Designing a minibinder against an Aneurinibacillus cytosolic protein

The target is a cytosolic protein from Aneurinibacillus, or possibly one domain of it.

Target sequence: MSQHGDWTFLYDHKEETTTRYVSFIGEEGRYDIAIIKTKNFYGKSLVLNILTHRMAILGQKDLDEPGYLEEAFNMTEEEANELREFLRLSI

Starting binder sequence: SLEEIKKEFASALKRILEYHAKRNKNVNLEEFLENATDEDVYEYYKKNPEEIAGILLSAAIEVQSGVVSKEFKELYFKVIDLLAKIKRAQ

The two are predicted to dock like this:
Amino acid sequence: MSQHGDWTFLYDHKEETTTRYVSFIGEEGRYDIAIIKTKNFYGKSLVLNILTHRMAILGQKDLDEPGYLEEAFNMTEEEANELREFLRLSI
Amino acid sequence: SLEEIKKEFASALKRILEYHAKRNKNVNLEEFLENATDEDVYEYYKKNPEEIAGILLSAAIEVQSGVVSKEFKELYFKVIDLLAKIKRAQ
């Protein structure tokens, strides 16, 4: 039966995913993230910063793009470089 | 008319797909788009609804994170508004 509330769905799909939750402390900062591996993003991962509520869709090439992580996560170059090194091994 | 809305949707969606294909080096999609008409793009959307949903979700995330131009943000919302009109007309 239809749901009460009269929503119009632009899209409504589901996917079973592997999600990794990790919190680590490096030299530059603390990182509390969820990494969602999904086929919806052409092999990229959805990476959520739990503390700041910022997220990005990241593949290895996005990690290498200068300034991308800094802007997406609103973090310093030093923090972004540290997170980038972790993510290279994790996505 | 609904047909004009569908055409406008397809035209705007094509531009989002071009950005997506280039950014993700999706050569097959990029080649398809090179000579695609609005009708071709609309049919692609109809035949690949989960792929298009993923691309639009990816665009939404990039718009929200601020990593895309103001022009792209405006394009994204135009596509969403047109899609909403299409869905409501069903």

Nothing here was measured: all structures and binding outcomes are computed predictions.

Problem: If I61V/R88E were the only change to the starting binder, would predicted binding remain the same?

Solution: Yes, roughly. The shorter V61, in binder helix 4, still rests against target M55, A56 and I57. E88, in helix 5, still meets target T8 despite the reversed charge. Binder S58 loses touch with target F41. The starting binder remains the working design.

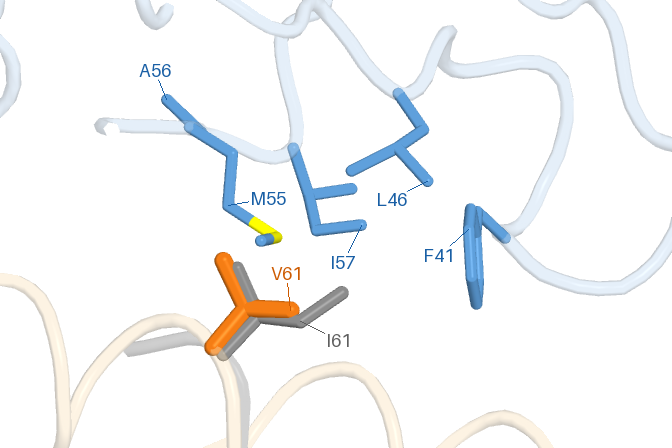
I61V near target M55, A56 and I57, with the old side chain gray, the new one orange and target residues blue. These views use one predicted model apiece and draw its polar contacts as dashes; the text goes by what most predictions agree on, which may be fewer bonds.

Problem: Does L56M/L57M do anything to predicted binding?

Solution: Not really. In helix 4, M56 lies against target Y11, which leucine only grazed, and M57 keeps the contact with target F41. These similar hydrophobic side chains bring no clear benefit and are not kept.

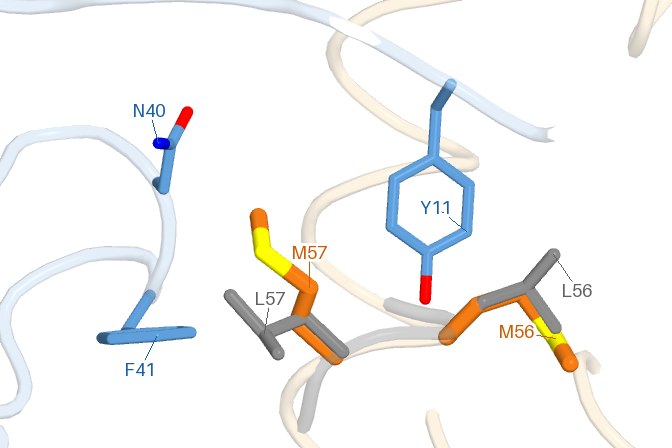
L56M/L57M with target Y11, N40 and F41.

Problem: Would I61F/E62K be expected to raise or lower binding relative to the working design?

Solution: Lower it, most likely. Binder I61 sat on target M55, A56 and I57, and binder E62 hydrogen-bonded to target Y68. The new design cannot be placed reliably on the target, so crowding by the ring or the charge reversal are only possible explanations. It is discarded.

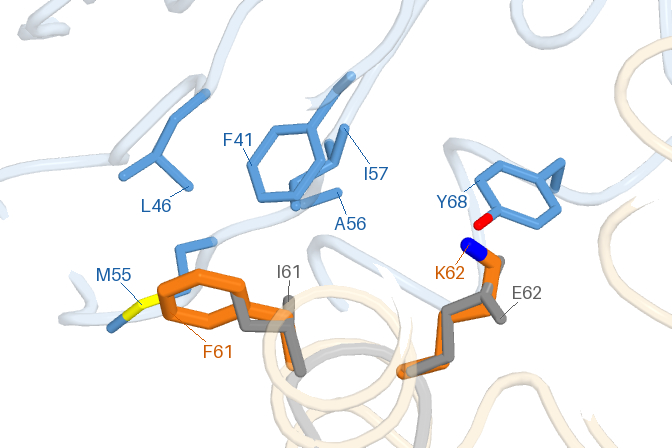
I61F/E62K with target M55, A56, I57 and Y68.

Problem: Does the R23W/E51F/S65L design gain or lose predicted affinity?

Solution: It loses affinity. Originally, R23 in binder helix 1 formed salt bridges with target D62 and E65, binder E51 brushed target Y42, and binder S65 made a backbone hydrogen bond to target R54. With three hydrophobic replacements, no dependable binding arrangement emerges and the cause cannot be singled out. None is kept.

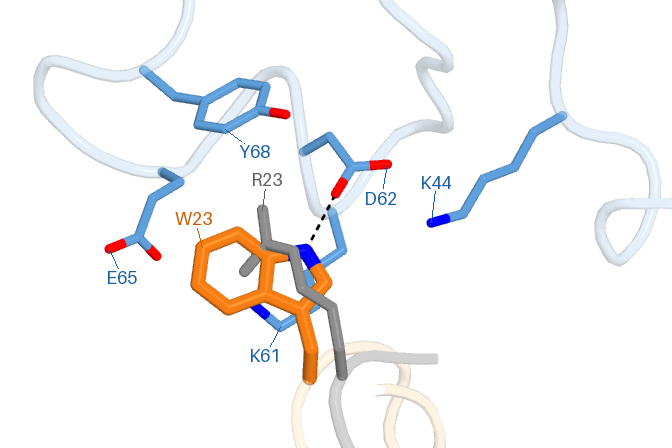
R23W with target K44, D62 and E65.

Problem: With N24D/I55F/L57M as the only difference, would predicted binding stay the same?

Solution: No, it would increase. In helix 1, D24 turns a hydrogen bond with target K44 into a salt bridge, although it sits near the like-charged target D62. Binder F55 puts an aromatic ring against target Y42, and binder M57 spans target Y11 and F41. Binder H20 loses its contact with Y42. Charge pairing and fuller packing may both help, and this becomes the working design.

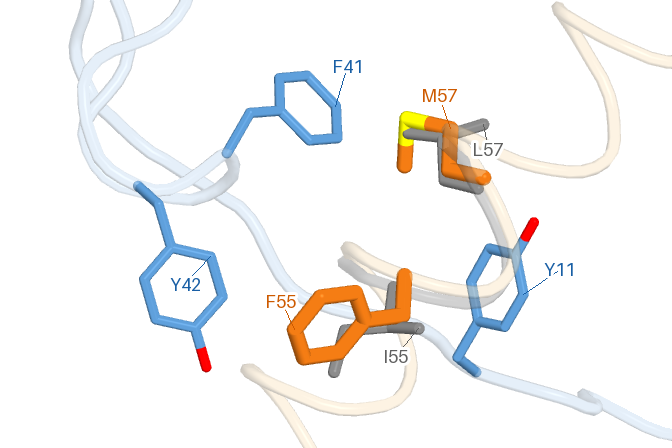
I55F/L57M with target Y11, F41 and Y42.

Problem: Does A10G/L56I affect modelled binding at all?

Solution: Yes, it strengthens it. Binder position 10, in helix 1, has no lasting target contact either way, and I56 touches target Y11 less than leucine did, so direct contacts do not explain the gain. A small repositioning may, since binder H20 now hydrogen-bonds to target Y42 and binder S58 settles against it. Both substitutions are carried forward.

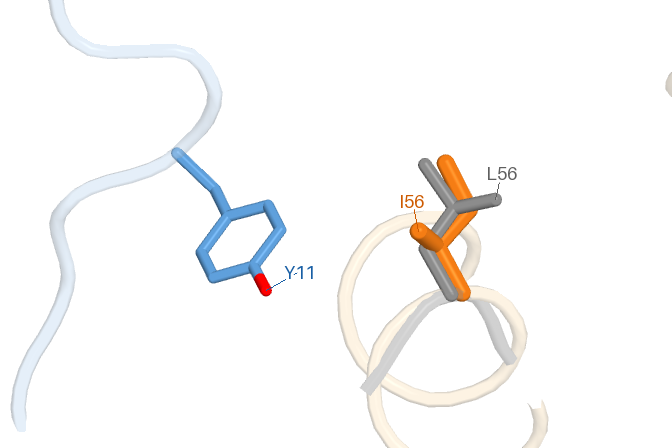
L56I beside target Y11.

Problem: Should S58E/I61A/L83P be expected to raise or lower binding?

Solution: Lower it, most likely. Binder E58 gains a salt bridge to target K44 but gives up serine's contacts with target F41 and Y42. Binder A61 keeps target I57 but loses M55. P83 still touches target L10, yet proline may distort helix 5, where K87 loses that contact. The new contacts apparently do not compensate, and the working design stands.

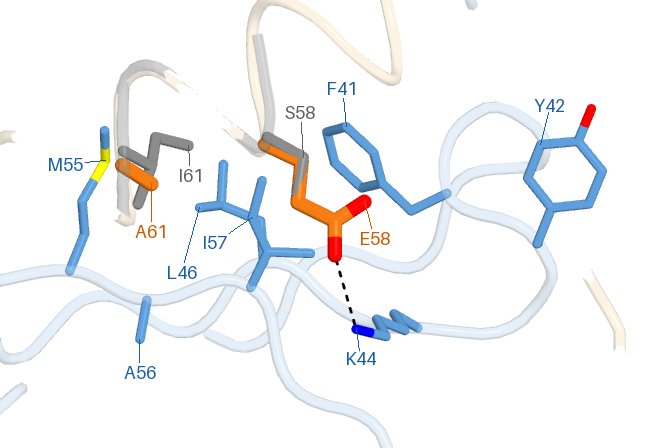
S58E/I61A with target F41, Y42, K44, M55 and I57.

Problem: Does the E50S/A53M design gain or lose affinity in the prediction?

Solution: It loses affinity. In helix 4, S50 hydrogen-bonds to target H13 where glutamate lay against it, and M53 reaches H13 as well as target Y11. These seemingly useful contacts do not explain the loss. The pair is dropped.

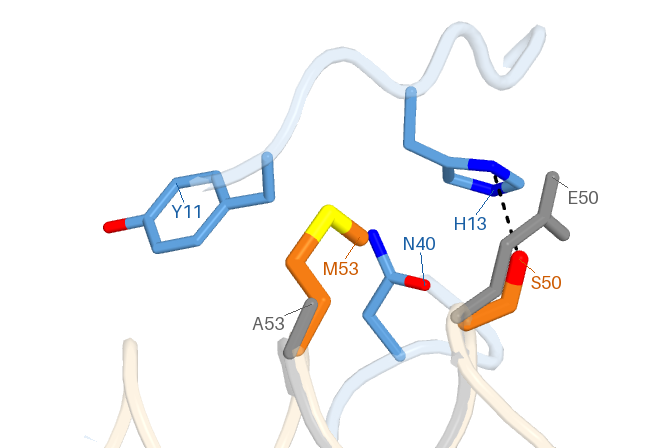
E50S/A53M with target Y11 and H13.

Problem: If only I80V/R88A were changed, would computed binding remain the same?

Solution: Yes, about the same. The shortened helix 5 side chains hardly reach their partners, target L10 for V80 and target T8 for A88, and binder H20 loses its hydrogen bond to target Y42. These contacts seem to have some slack. The working design is unchanged.

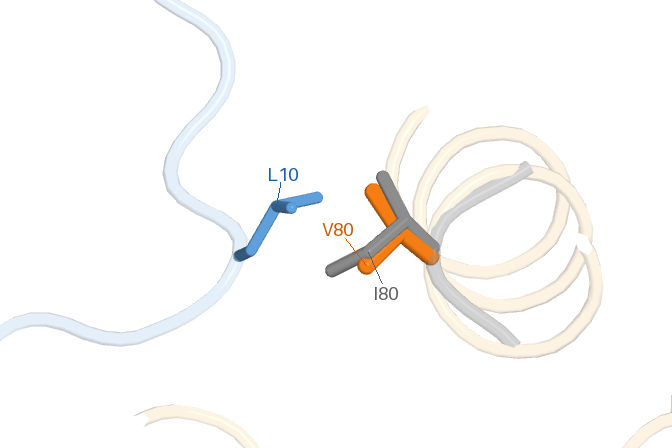
I80V beside target L10.

Problem: Does R23N/D24N do anything to predicted binding?

Solution: Yes, it weakens it. Binder N23 loses the salt bridges to target D62 and E65, while binder N24 offers target K44 only a hydrogen bond. Binder H20 and S58 also stop hydrogen-bonding to target Y42. Neutral amides probably serve this charged patch poorly, and neither is kept.

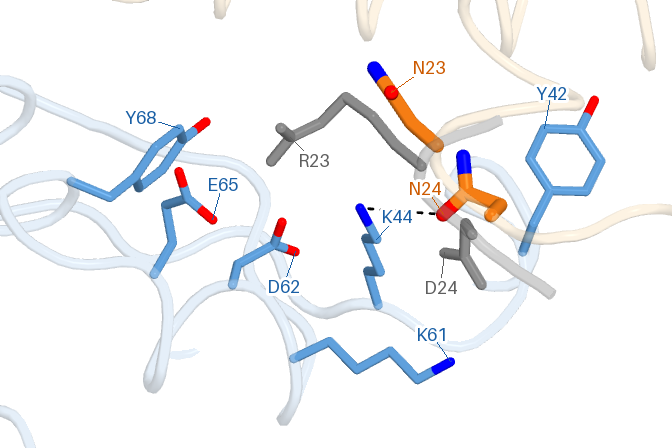
R23N/D24N with target K44, D62 and E65.

Problem: Would R23L/S58L be expected to raise or lower binding?

Solution: Lower it, most likely. Binder L23 cannot pair with the target's acids and makes no stable contact. Binder L58 leaves target F41 and Y42 for I57, suggesting that it is too large for serine's spot. Either could be responsible, and both are dropped.

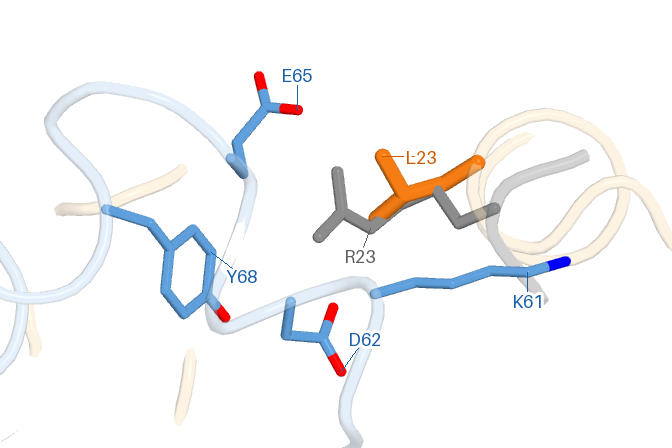
R23L with target D62, E65 and Y68.

Problem: Does the E50A/E62Q design gain or lose modelled affinity?

Solution: It loses affinity. Binder A50 still touches target H13, but binder Q62 only skims target Y68, where glutamate made a hydrogen bond. That lost bond is a plausible cause, though both acids were removed together. The working design stands.

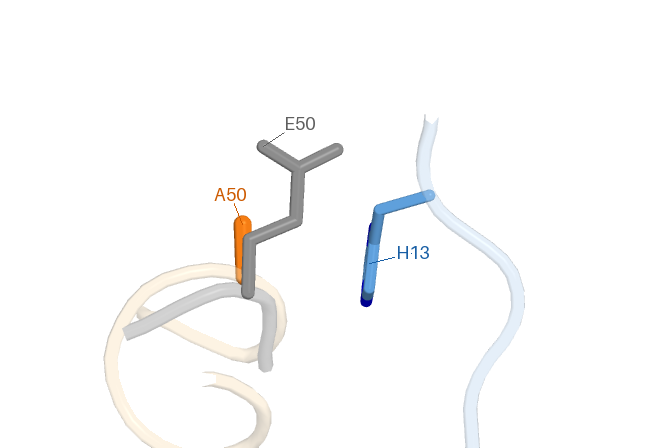
E50A beside target H13.

Problem: If K25G/S58A were the only difference, would predicted binding stay the same?

Solution: No, it would increase. Binder A58 stays against target F41 and Y42 without serine's hydrogen bond, suggesting that small size matters more than a hydroxyl. G25, in the loop after helix 1, replaces a lysine that had no consistent contact in the working design, and just grazes target K61. Removing a positive charge near that lysine may also help. This becomes the working design.

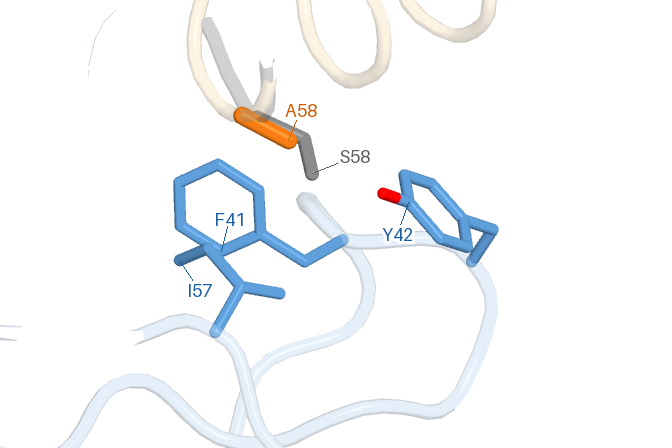
S58A with target F41, Y42 and I57.

Problem: Does R23E/F55V/V67K change computed binding at all?

Solution: Yes, it weakens it. Binder E23 puts a negative charge beside target D62 and E65, replacing attraction with likely repulsion. Binder V55 still meets target Y42, with a smaller side chain. In a binder loop, K67 gains a salt bridge to target E65 but loses valine's contact with A72. The design is discarded.

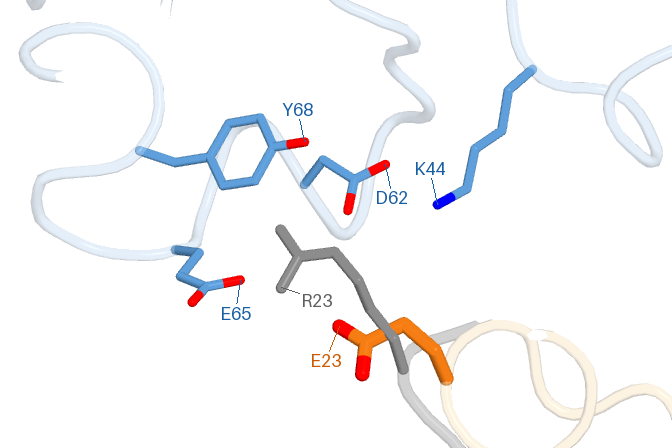
R23E with target K44, D62 and E65.

Problem: Would E50P/K78E be expected to raise or lower binding?

Solution: Neither; it would likely change little. Binder P50 keeps the contact with target H13, so an acid is apparently not essential there. Position 78, in helix 5, has no regular target contact with either charge. Neither substitution is carried forward.

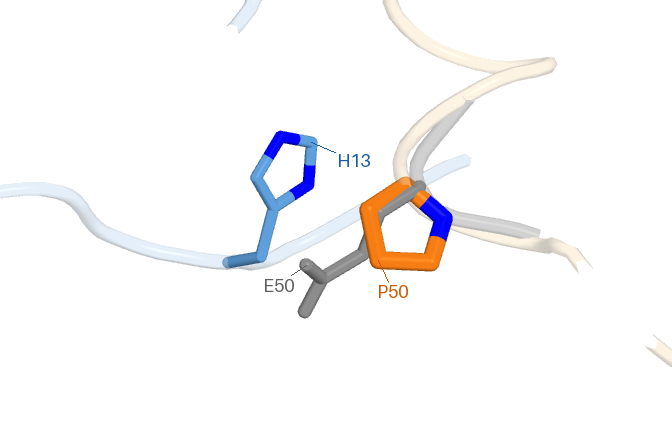
E50P beside target H13.

Problem: Does the E50L/A58L/L83E design gain or lose predicted affinity?

Solution: It loses a great deal. Binder L50 adds a contact with target Y11, but binder L58 trades target Y42 for I57. The charged E83 scarcely reaches the hydrophobic target L10, and binder I80 and R88 lose their contacts too. Crowding at 58 and a loosened helix 5 are both plausible causes. The working design stands.

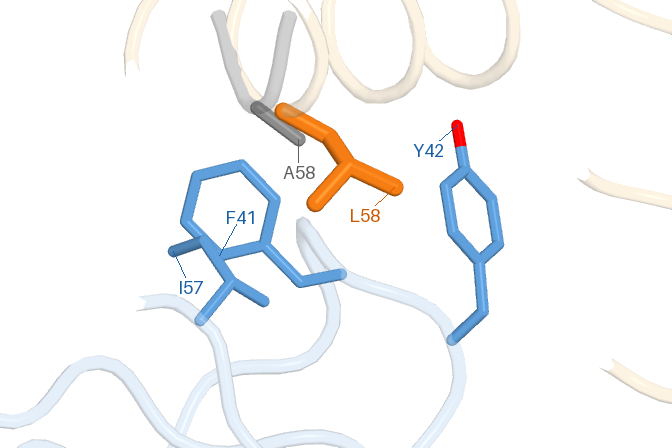
A58L with target F41, Y42 and I57.

Problem: With R23S/F55L/A58R as the only change, would predicted binding remain the same?

Solution: No, it would fall sharply. Binder S23 hydrogen-bonds to target K44 but forfeits both salt bridges. Binder L55 stays on target Y42 without an aromatic ring. Binder R58 loses Y42 and brings bulk and positive charge near K44, probably a poor fit on both counts. None is kept.

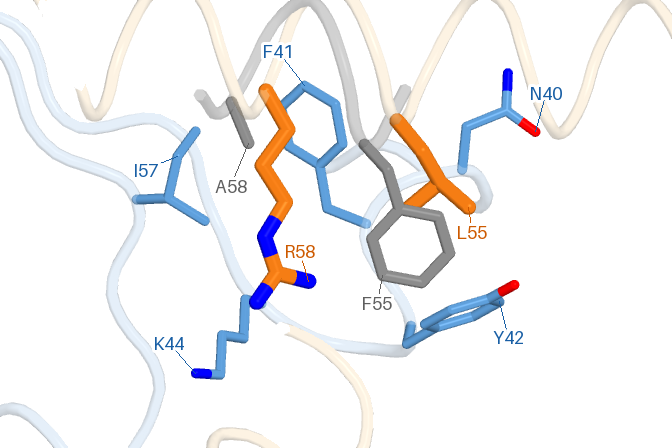
F55L/A58R with target F41, Y42, K44 and I57.

The best design overall carries A10G/N24D/K25G/I55F/L56I/L57M/S58A. It is predicted to bind far better than the starting binder, with a confidently modelled interface.

Final binder sequence: SLEEIKKEFGSALKRILEYHAKRDGNVNLEEFLENATDEDVYEYYKKNPEEIAGFIMAAAIEVQSGVVSKEFKELYFKVIDLLAKIKRAQ

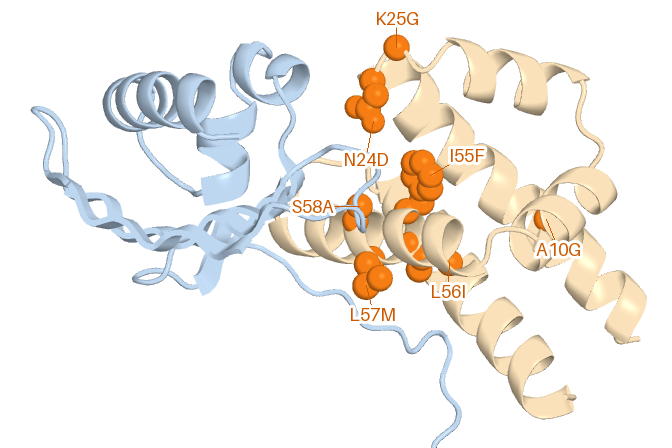
The final complex, with the target pale blue, the binder pale orange and the side chains that differ from the start as orange spheres.

Because substitutions came in groups, preferences at single positions are inferences. The predictions favor complementary charges on binder helix 1: arginine at 23 for target D62 and E65, and aspartate at 24 for target K44. Every design that replaced R23 fared worse.

On helix 4, they favor close packing against target Y11, F41 and Y42, with phenylalanine at binder position 55, methionine at 57 and a small residue, preferably alanine, at 58. Position 61 suits isoleucine or valine against target M55 and I57. The best design also keeps binder V67 against target Y68, E71 and A72, and L83 against target L10, while position 88 appears tolerant.

The predictions argue against large or charged side chains at binder position 58, phenylalanine or alanine at 61, replacing E62, and proline or glutamate at 83. An added salt bridge or hydrogen bond did not by itself ensure better predicted binding.